# Designing a nanobody against a NIPSNAP domain protein

The target is a NIPSNAP domain-containing protein from the Terrabacteria group.

Target sequence: MRIELTRFRVREGARAKVDEWMAFLNENEDAVRETLEPEEMYVETIFHEVVDNVDYLYWYSVQGESGQSVNHSEHWLDKHHVAFWKECIDDTYPGEDLTPRVHMVPQRVEAAMVPLVCE

Starting nanobody, numbered sequentially along the chain: EVQLVESGGRLVRTGGSLRLSCAASGFTRIFNVVGWFRQAPGKEREVVAAIDLFDGDTWHADSVKGRFTISRDNAKNTVYLQMNSLKPEDTAVYYCAAGKGYSFRSDFFRYWGQGTQVTVSS

This is the structural model for those sequences.
């Protein structure tokens, strides 16, 4: 199980495009779910923070060890998602990984975090 | 932590060819770009080529353009550096590196392999 939190900086002036991006994801939940299972992505949550008039996006994920990368996806939703990323995420600011310290999940929920097909 | 493993470095003659391979557990999950770097003795590490893992866009340094080609094989989760028309000045340790975010800037590459030696003899 891989638990990650990565901070990315938003391009100056791109807040409105980020709003479009988040609305796109929220409005297409069924398609999003289609992309998550092949990735073994059990949780993916995007947080948005504004600090001193600078926007940051935080990518929280709980993912299995053998999932498909979004980089190999031909899914239409992922194509739009990566296009939004390239427009919104500041390419002069390397993403920063935060260190997980504690990960707390009830046993019944953790037991469900397994690949859909193993046989 | 994702492990990057280079292979294929060896001794070759001037004018020869060599293909380096970079395998990564986890290419499927966290990296957006992969690059090849090299470091000759007493020199700073320099980026040689890079590839965007999503759209396949590539970049090559002027010193190797037309001779070296970065590519990927999605089925094997492997990135390659095909090196042709090798010169003695290409002698270096070659490193595979990966980064988060879609940028070929050298400071985006924060995950490194151990390196593989390429030696080009006269």
């Amino acid at each position: 199980m891989r638990i990650e939190l990565t901070r990315f900086r938003v391009r100056e002036g791109a807040r409105a495009k980020v709003d479009e991006w988040m609305a796109f994801l929220n409005e297409n939940e069924d398609a999003v779910r289609e992309t998550l299972e092949p990735e073994e992505m059990y949780v993916e949550t995007i947080f948005h923070e504004v600090v001193d008039n600078v926007d940051y996006l935080y990518w929280y994920s709980v993912q299995g060890e053998s999932g498909q990368s979004v980089n190999h996806s031909e899914h239409w939703l992922d194509k739009h998602h990566v296009a939004f990323w390239k427009e919104c995420i500041d390419d002069t600011y390397p993403g920063e990984d935060l260190t997980p310290r504690v990960h707390m999940v009830p046993q019944r929920v953790e037991a469900a975090m397994v690949p859909l097909v193993c046989e | 932590e994702v492990q990057l493993v280079e292979s294929g470095g060896r001794l070759v003659r001037t004018g020869g060819s060599l293909r380096l391979s970079c395998a990564a557990s986890g290419f499927t999950r966290i990296f957006n770009v992969v690059g090849w770097f090299r470091q000759a003795p007493g020199k700073e590490r320099e980026v040689v080529a890079a590839i965007d893992l999503f759209d396949g866009d590539t970049w090559h340094a002027d010193s190797v353009k037309g001779r070296f080609t970065i590519s990927r094989d999605n089925a094997k989760n492997t990135v390659y550096l095909q090196m042709n028309s090798l010169k003695p000045e290409d002698t270096a340790v070659y490193y595979c590196a990966a980064g988060k975010g879609y940028s070929f800037r050298s400071d985006f590459f924060r995950y490194w392999g151990q390196g593989t030696q390429v030696t080009v003899s006269s």

All structures and binding effects here are computed rather than measured, so they may be mistaken.

## CDR1 and its partner loops

What does I30K+F108I do to the starting nanobody, our first reference?

Result: It is expected to reduce affinity. In CDR1, K30 forms a salt bridge with target E4, which isoleucine only grazed. In CDR3, F108 lay against the target's D91–P94 loop, which I108 hardly reaches, and binder Y102 loses its hydrogen bond to target N71. These losses may outweigh the new charge pair. As after any unfavorable variant, the reference stays unchanged.

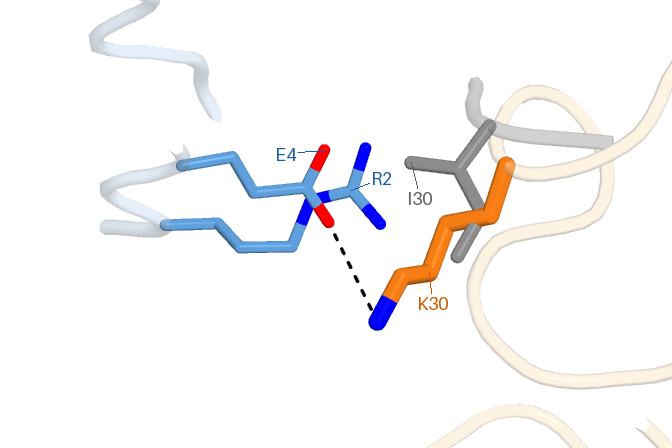
I30K beside target R2 and E4, with the old side chain in gray, the new one in orange and target residues in blue. These views use one predicted model apiece and draw its polar contacts as dashes; some don't hold up in repeat predictions, and the text doesn't count them.

How does F31T+S106P fare?

Result: The pair is computed to be favorable and becomes the reference. Binder residue 31 bonds to target N71 through its backbone with either side chain, and residue 106 has no stable contact before or after. The benefit may be indirect: binder R29 gains a hydrogen bond to target T35 and a salt bridge with target E39, although binder Y102 and Y111 lose hydrogen bonds.

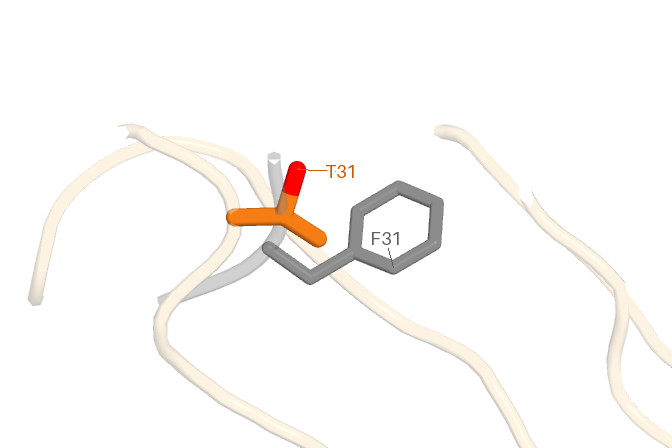
F31T, with no target residue near enough to show.

What happens with F27E+F54L?

Result: Affinity is expected to drop sharply. In CDR2, the F54 ring rested against target N71, D78, K79 and V82, and the smaller leucine keeps only V82. Binder E27 adds a hydrogen bond to target S69, apparently too little compensation.

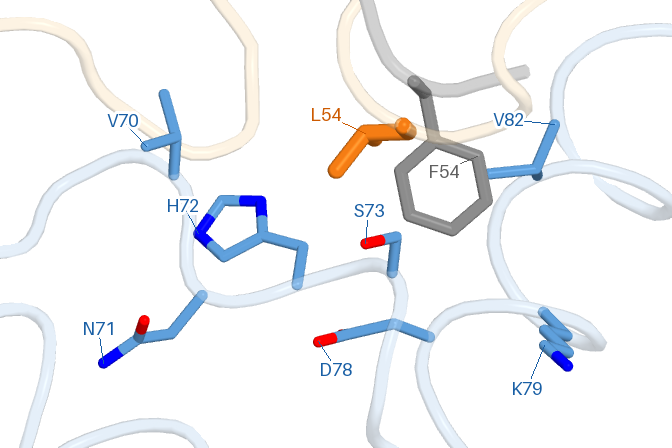
F54L among target N71, D78, K79 and V82.

What about T28G+I30T, both in CDR1?

Result: This variant is expected to enhance affinity, and both mutations are carried forward. Binder residue 28 still only brushes the target. T30 keeps isoleucine's contacts with target F8, W59 and W85 but leaves target T6. Binder K100 now packs against target T6 and F8, and binder Y111 regains its hydrogen bond to target D97. Smaller CDR1 residues may let CDR3 settle differently.

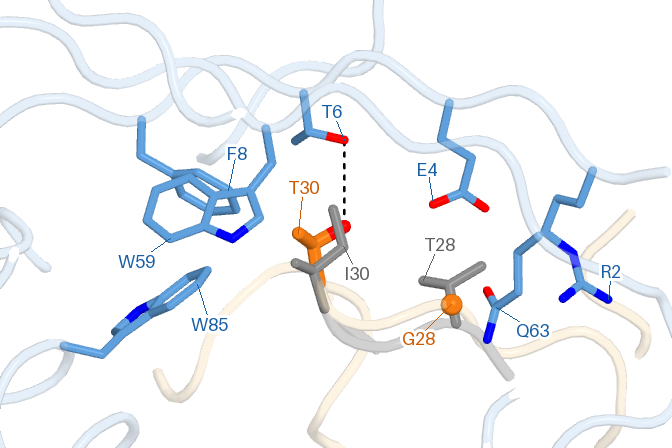
T28G+I30T near target R2, E4, T6, F8, W59 and W85.

## The aromatic contacts of CDR2 and CDR3

How does G26N+F54H compare with the new reference?

Result: It is computed to be strongly unfavorable. Binder N26 preserves glycine's backbone hydrogen bond to target R2. H54 holds target K79 and V82 but loses target N71 and D78, suggesting that a smaller, more polar ring covers this helical surface less well.

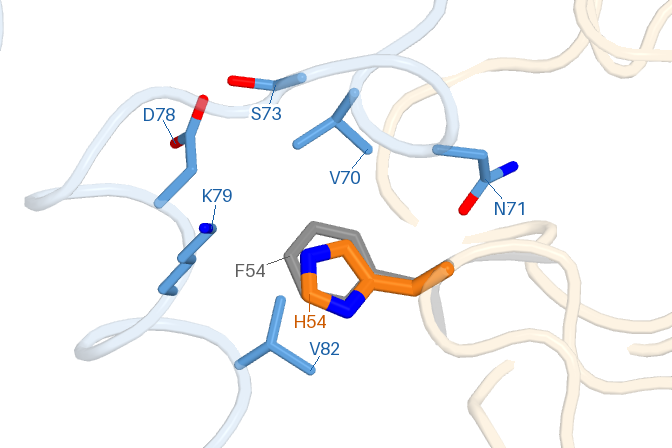
F54H with target N71, D78, K79 and V82.

What follows from S103Y+F108K in CDR3?

Result: A large reduction in affinity is expected. Binder S103 sat lightly against target D91, while F108 covered the target's D91–P94 loop. The variant cannot be placed reliably on the target, so its contacts are unknown. Crowding by tyrosine and loss of the phenyl ring are both plausible causes.

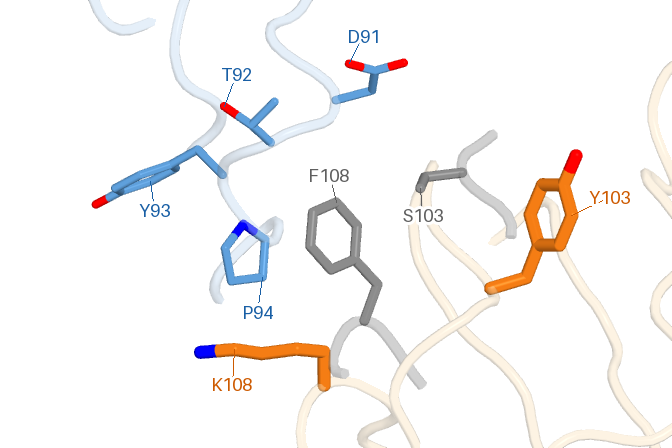
S103Y+F108K laid onto the earlier design's pose, beside target D91, T92, Y93 and P94.

What do the two phenylalanines of D52F+Y111F bring?

Result: They are computed to be highly unfavorable. Binder D52 formed a salt bridge with target K86, whereas F52 finds no lasting partner. F111 lacks tyrosine's hydroxyl and loses the hydrogen bond to target D97. Both polar links probably matter, though their effects are not separated.

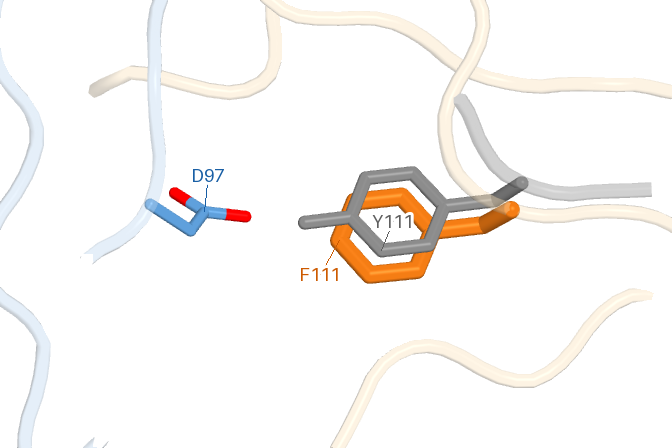
Y111F next to target D97.

How does F27E+F54L behave now that the reference includes T28G+I30T?

Result: Again, it is expected to reduce affinity greatly. Binder L54 retains only target V82 from the ring's former patch, and this time E27 merely skims target Q63. Binder T31 and N32 also lose their hydrogen bonds to target N71.

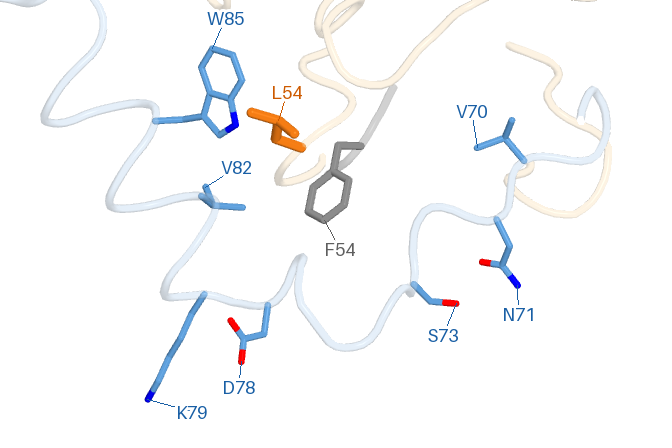
F54L near target N71, K79, V82 and W85.

What is the effect of F54Y+D55L in CDR2?

Result: The combination is computed to be very unfavorable. Binder Y54 keeps most of the ring's packing, losing target D78 but adding a hydrogen bond to the backbone of target K79. L55 touches target K86 but cannot replace aspartate's salt bridge. The missing charge could be responsible, so tyrosine cannot be judged alone.

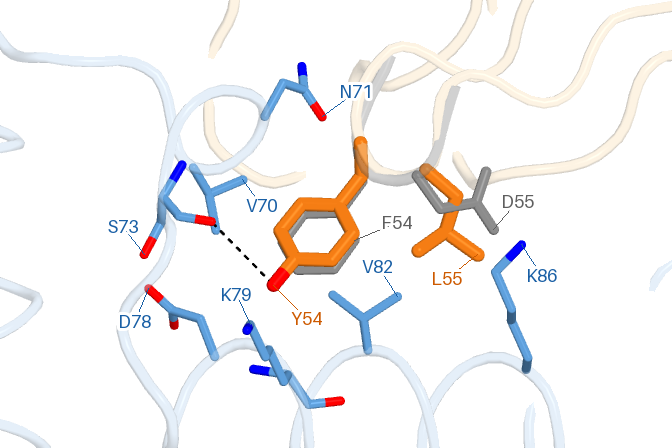
F54Y+D55L beside target N71, K79, V82 and K86.

Where does F54V+Y111H lead?

Result: Predicted affinity falls steeply. The short V54 reaches target N71 and V82 but no longer D78 or K79. Binder H111 loses tyrosine's hydrogen bond to target D97, and binder K100 stops packing there. Both replacements seem to lack the necessary reach.

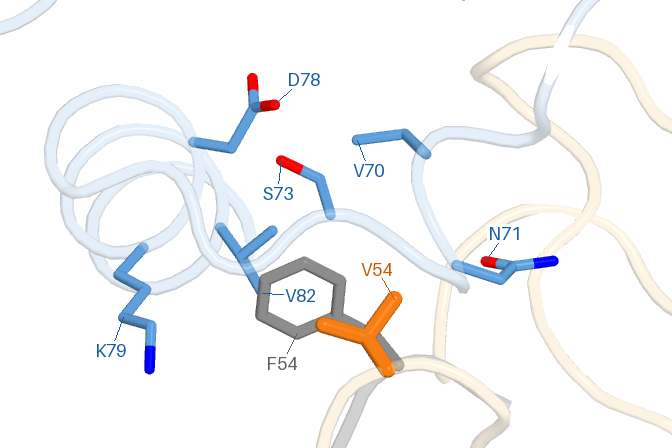
F54V among target N71, D78, K79 and V82.

And F27S+L53Y?

Result: This pair is computed to be strongly unfavorable. Binder residue 27 makes only glancing contact in either form, and Y53 leans on target N71 as leucine did. The contacts do not explain the loss.

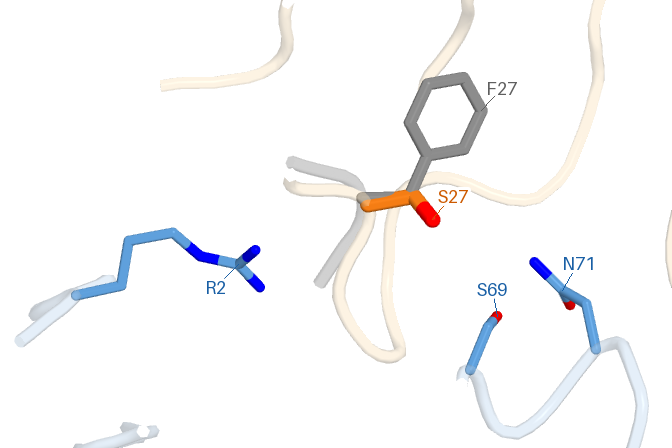
F27S with target R2, S69 and N71.

## In and around CDR3

What comes of G99A+D107E?

Result: The variant is expected to enhance affinity and takes over as the reference. Neither new residue contacts the target steadily, and of the old pair only D107 grazed it, at target P94. Elsewhere, binder G28 gains a backbone-to-backbone hydrogen bond with target V70, binder F54 packs against that same valine, and binder S103 bonds to the backbone of target D91. A subtle change in loop shape could account for this.

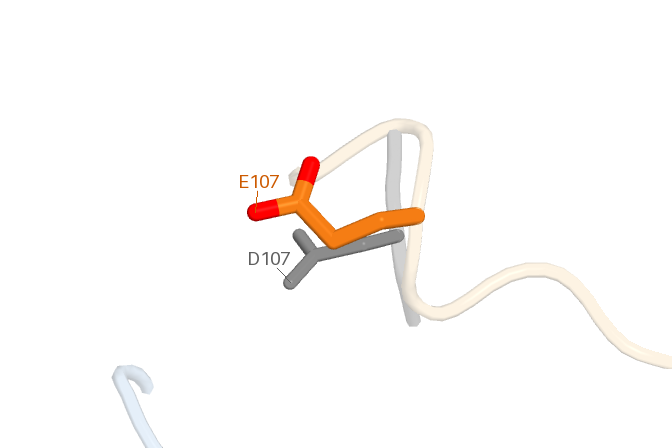
D107E, with no target residue close enough to draw.

How do the tryptophans of D55W+Y102W perform?

Result: They are computed to be unfavorable. Binder W102 covers target V82, W85 and K86, just as tyrosine did. W55 exchanges the salt bridge with target K86 for packing on target K79, V82 and K86, while binder T30 loses touch with target W85. Extra nonpolar surface may be a poor substitute for the charge pair.

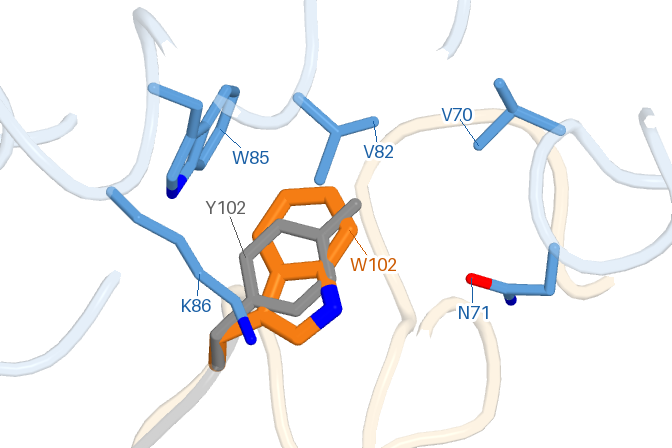
Y102W near target V82, W85 and K86.

## Charges and hydrogen bonds across the loops

What does G26Y+N32D change?

Result: It is expected to reduce affinity substantially. Binder Y26 packs against target R2 and E4, which glycine scarcely met, and hydrogen bonds to the latter. However, D32 loses asparagine's bond to target N71, and the backbone bonds from binder G28 and T31 to target V70 and N71 disappear. That network appears more valuable than the added contacts.

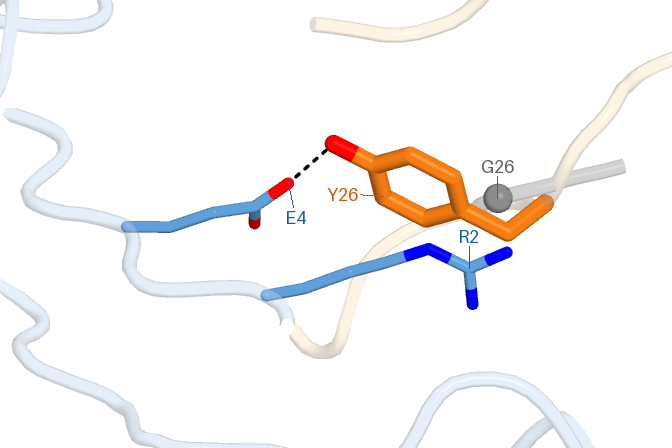
G26Y beside target R2 and E4.

How about G26E+F54L?

Result: The computed effect is highly unfavorable. Binder E26 turns a faint contact with target R2 into a salt bridge. L54 keeps target V82 and picks up W85, but abandons target V70, D78 and K79. Leucine at 54 has now fared badly with different partners, which points toward it without isolating it.

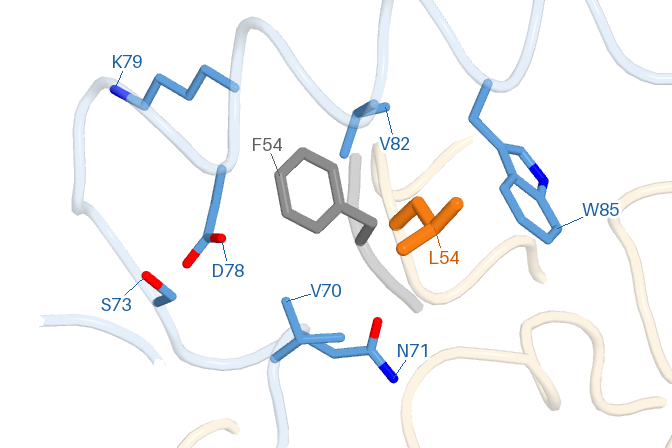
F54L with target V70, D78, K79, V82 and W85.

What happens when R29N+G101K moves a positive charge from CDR1 to CDR3?

Result: A large loss of affinity is expected. Binder R29 formed salt bridges with target E39, E44 and D78, and G101 lay close to target F8 and W85. No dependable binding arrangement emerges for the variant. Neutral asparagine cannot make those bridges, and lysine may not fit where glycine sat.

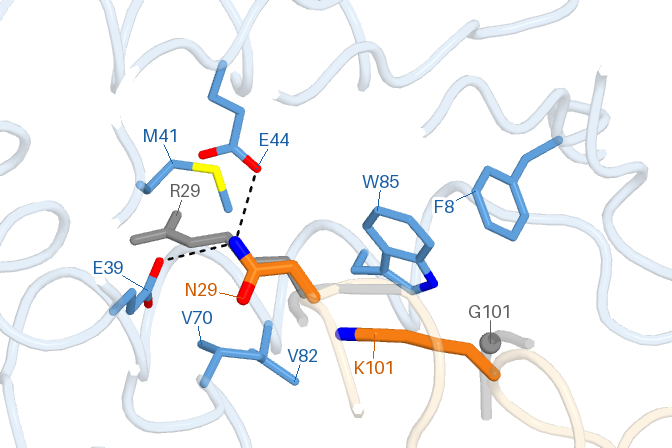
R29N+G101K near target F8, E39, E44, V70 and W85.

How does K100P+Y102F turn out?

Result: It is computed to be unfavorable. Binder P100 still touches target F8 and G95 but gives up lysine's salt bridges with target E4 and D97. F102 preserves tyrosine's packing, so the lysine replacement seems the likelier cause.

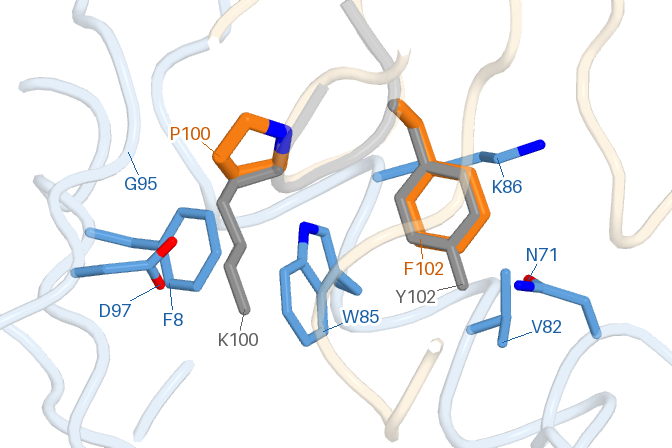
K100P+Y102F among target F8, W85, K86, G95 and D97.

What if the pairing is D52N+Y102F?

Result: This is expected to reduce affinity sharply. Binder F102 again holds target V82, W85 and K86, but neutral N52 loses aspartate's salt bridge with that lysine. The nanobody shifts position, and its R29 loses the bridge to target D78. Together with the D52F variant, this suggests that the charge at 52 helps position the binder.

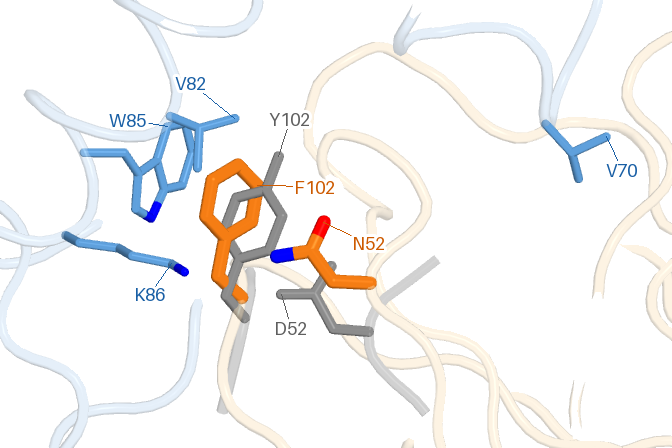
D52N+Y102F beside target V70, V82, W85 and K86.

## What the target wants from a binder

The best design carries T28G+I30T+F31T+G99A+S106P+D107E and is computed to be far more favorable than the start, with a confidently modelled interface.

Final sequence: EVQLVESGGRLVRTGGSLRLSCAASGFGRTTNVVGWFRQAPGKEREVVAAIDLFDGDTWHADSVKGRFTISRDNAKNTVYLQMNSLKPEDTAVYYCAAAKGYSFRPEFFRYWGQGTQVTVSS

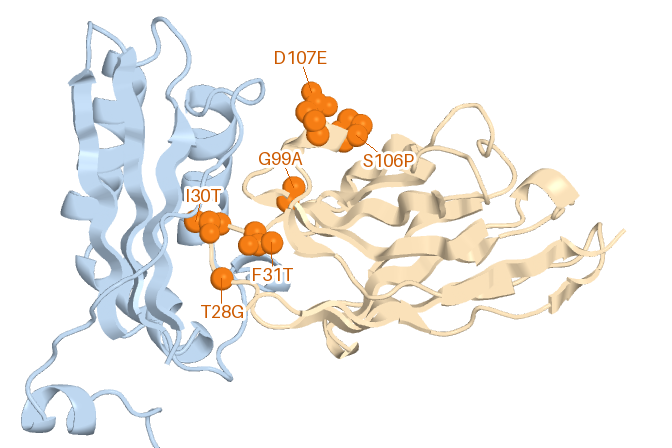
The whole final complex, with the target in pale blue, the binder in pale orange and side chains that differ from the start as orange spheres.

The predictions favor matched charges: binder R29 against target E39, E44 and D78, binder K100 between target E4 and D97, and binder D52 and D55 around target K86. They also favor aromatic coverage, with binder F54 on target V70, D78, K79 and V82, binder Y102 on target V82, W85 and K86, and binder F108 on the target's T92–P94 loop. Hydrogen bonds complete the interface, running from binder N32 and the backbones of G28 and T31 to target V70 and N71, and from binder Y111 to target D97.

The predicted gains leave the charged and aromatic anchors intact. They come with smaller side chains at binder positions 28, 30 and 31, and with CDR3 changes that make no steady contact. Because mutations come in pairs, no single one can claim the credit. The predictions argue against shrinking the binder's F54 or F108, removing its salt-bridging charges, or trading its established hydrogen bonds for new contacts at position 26 or 27.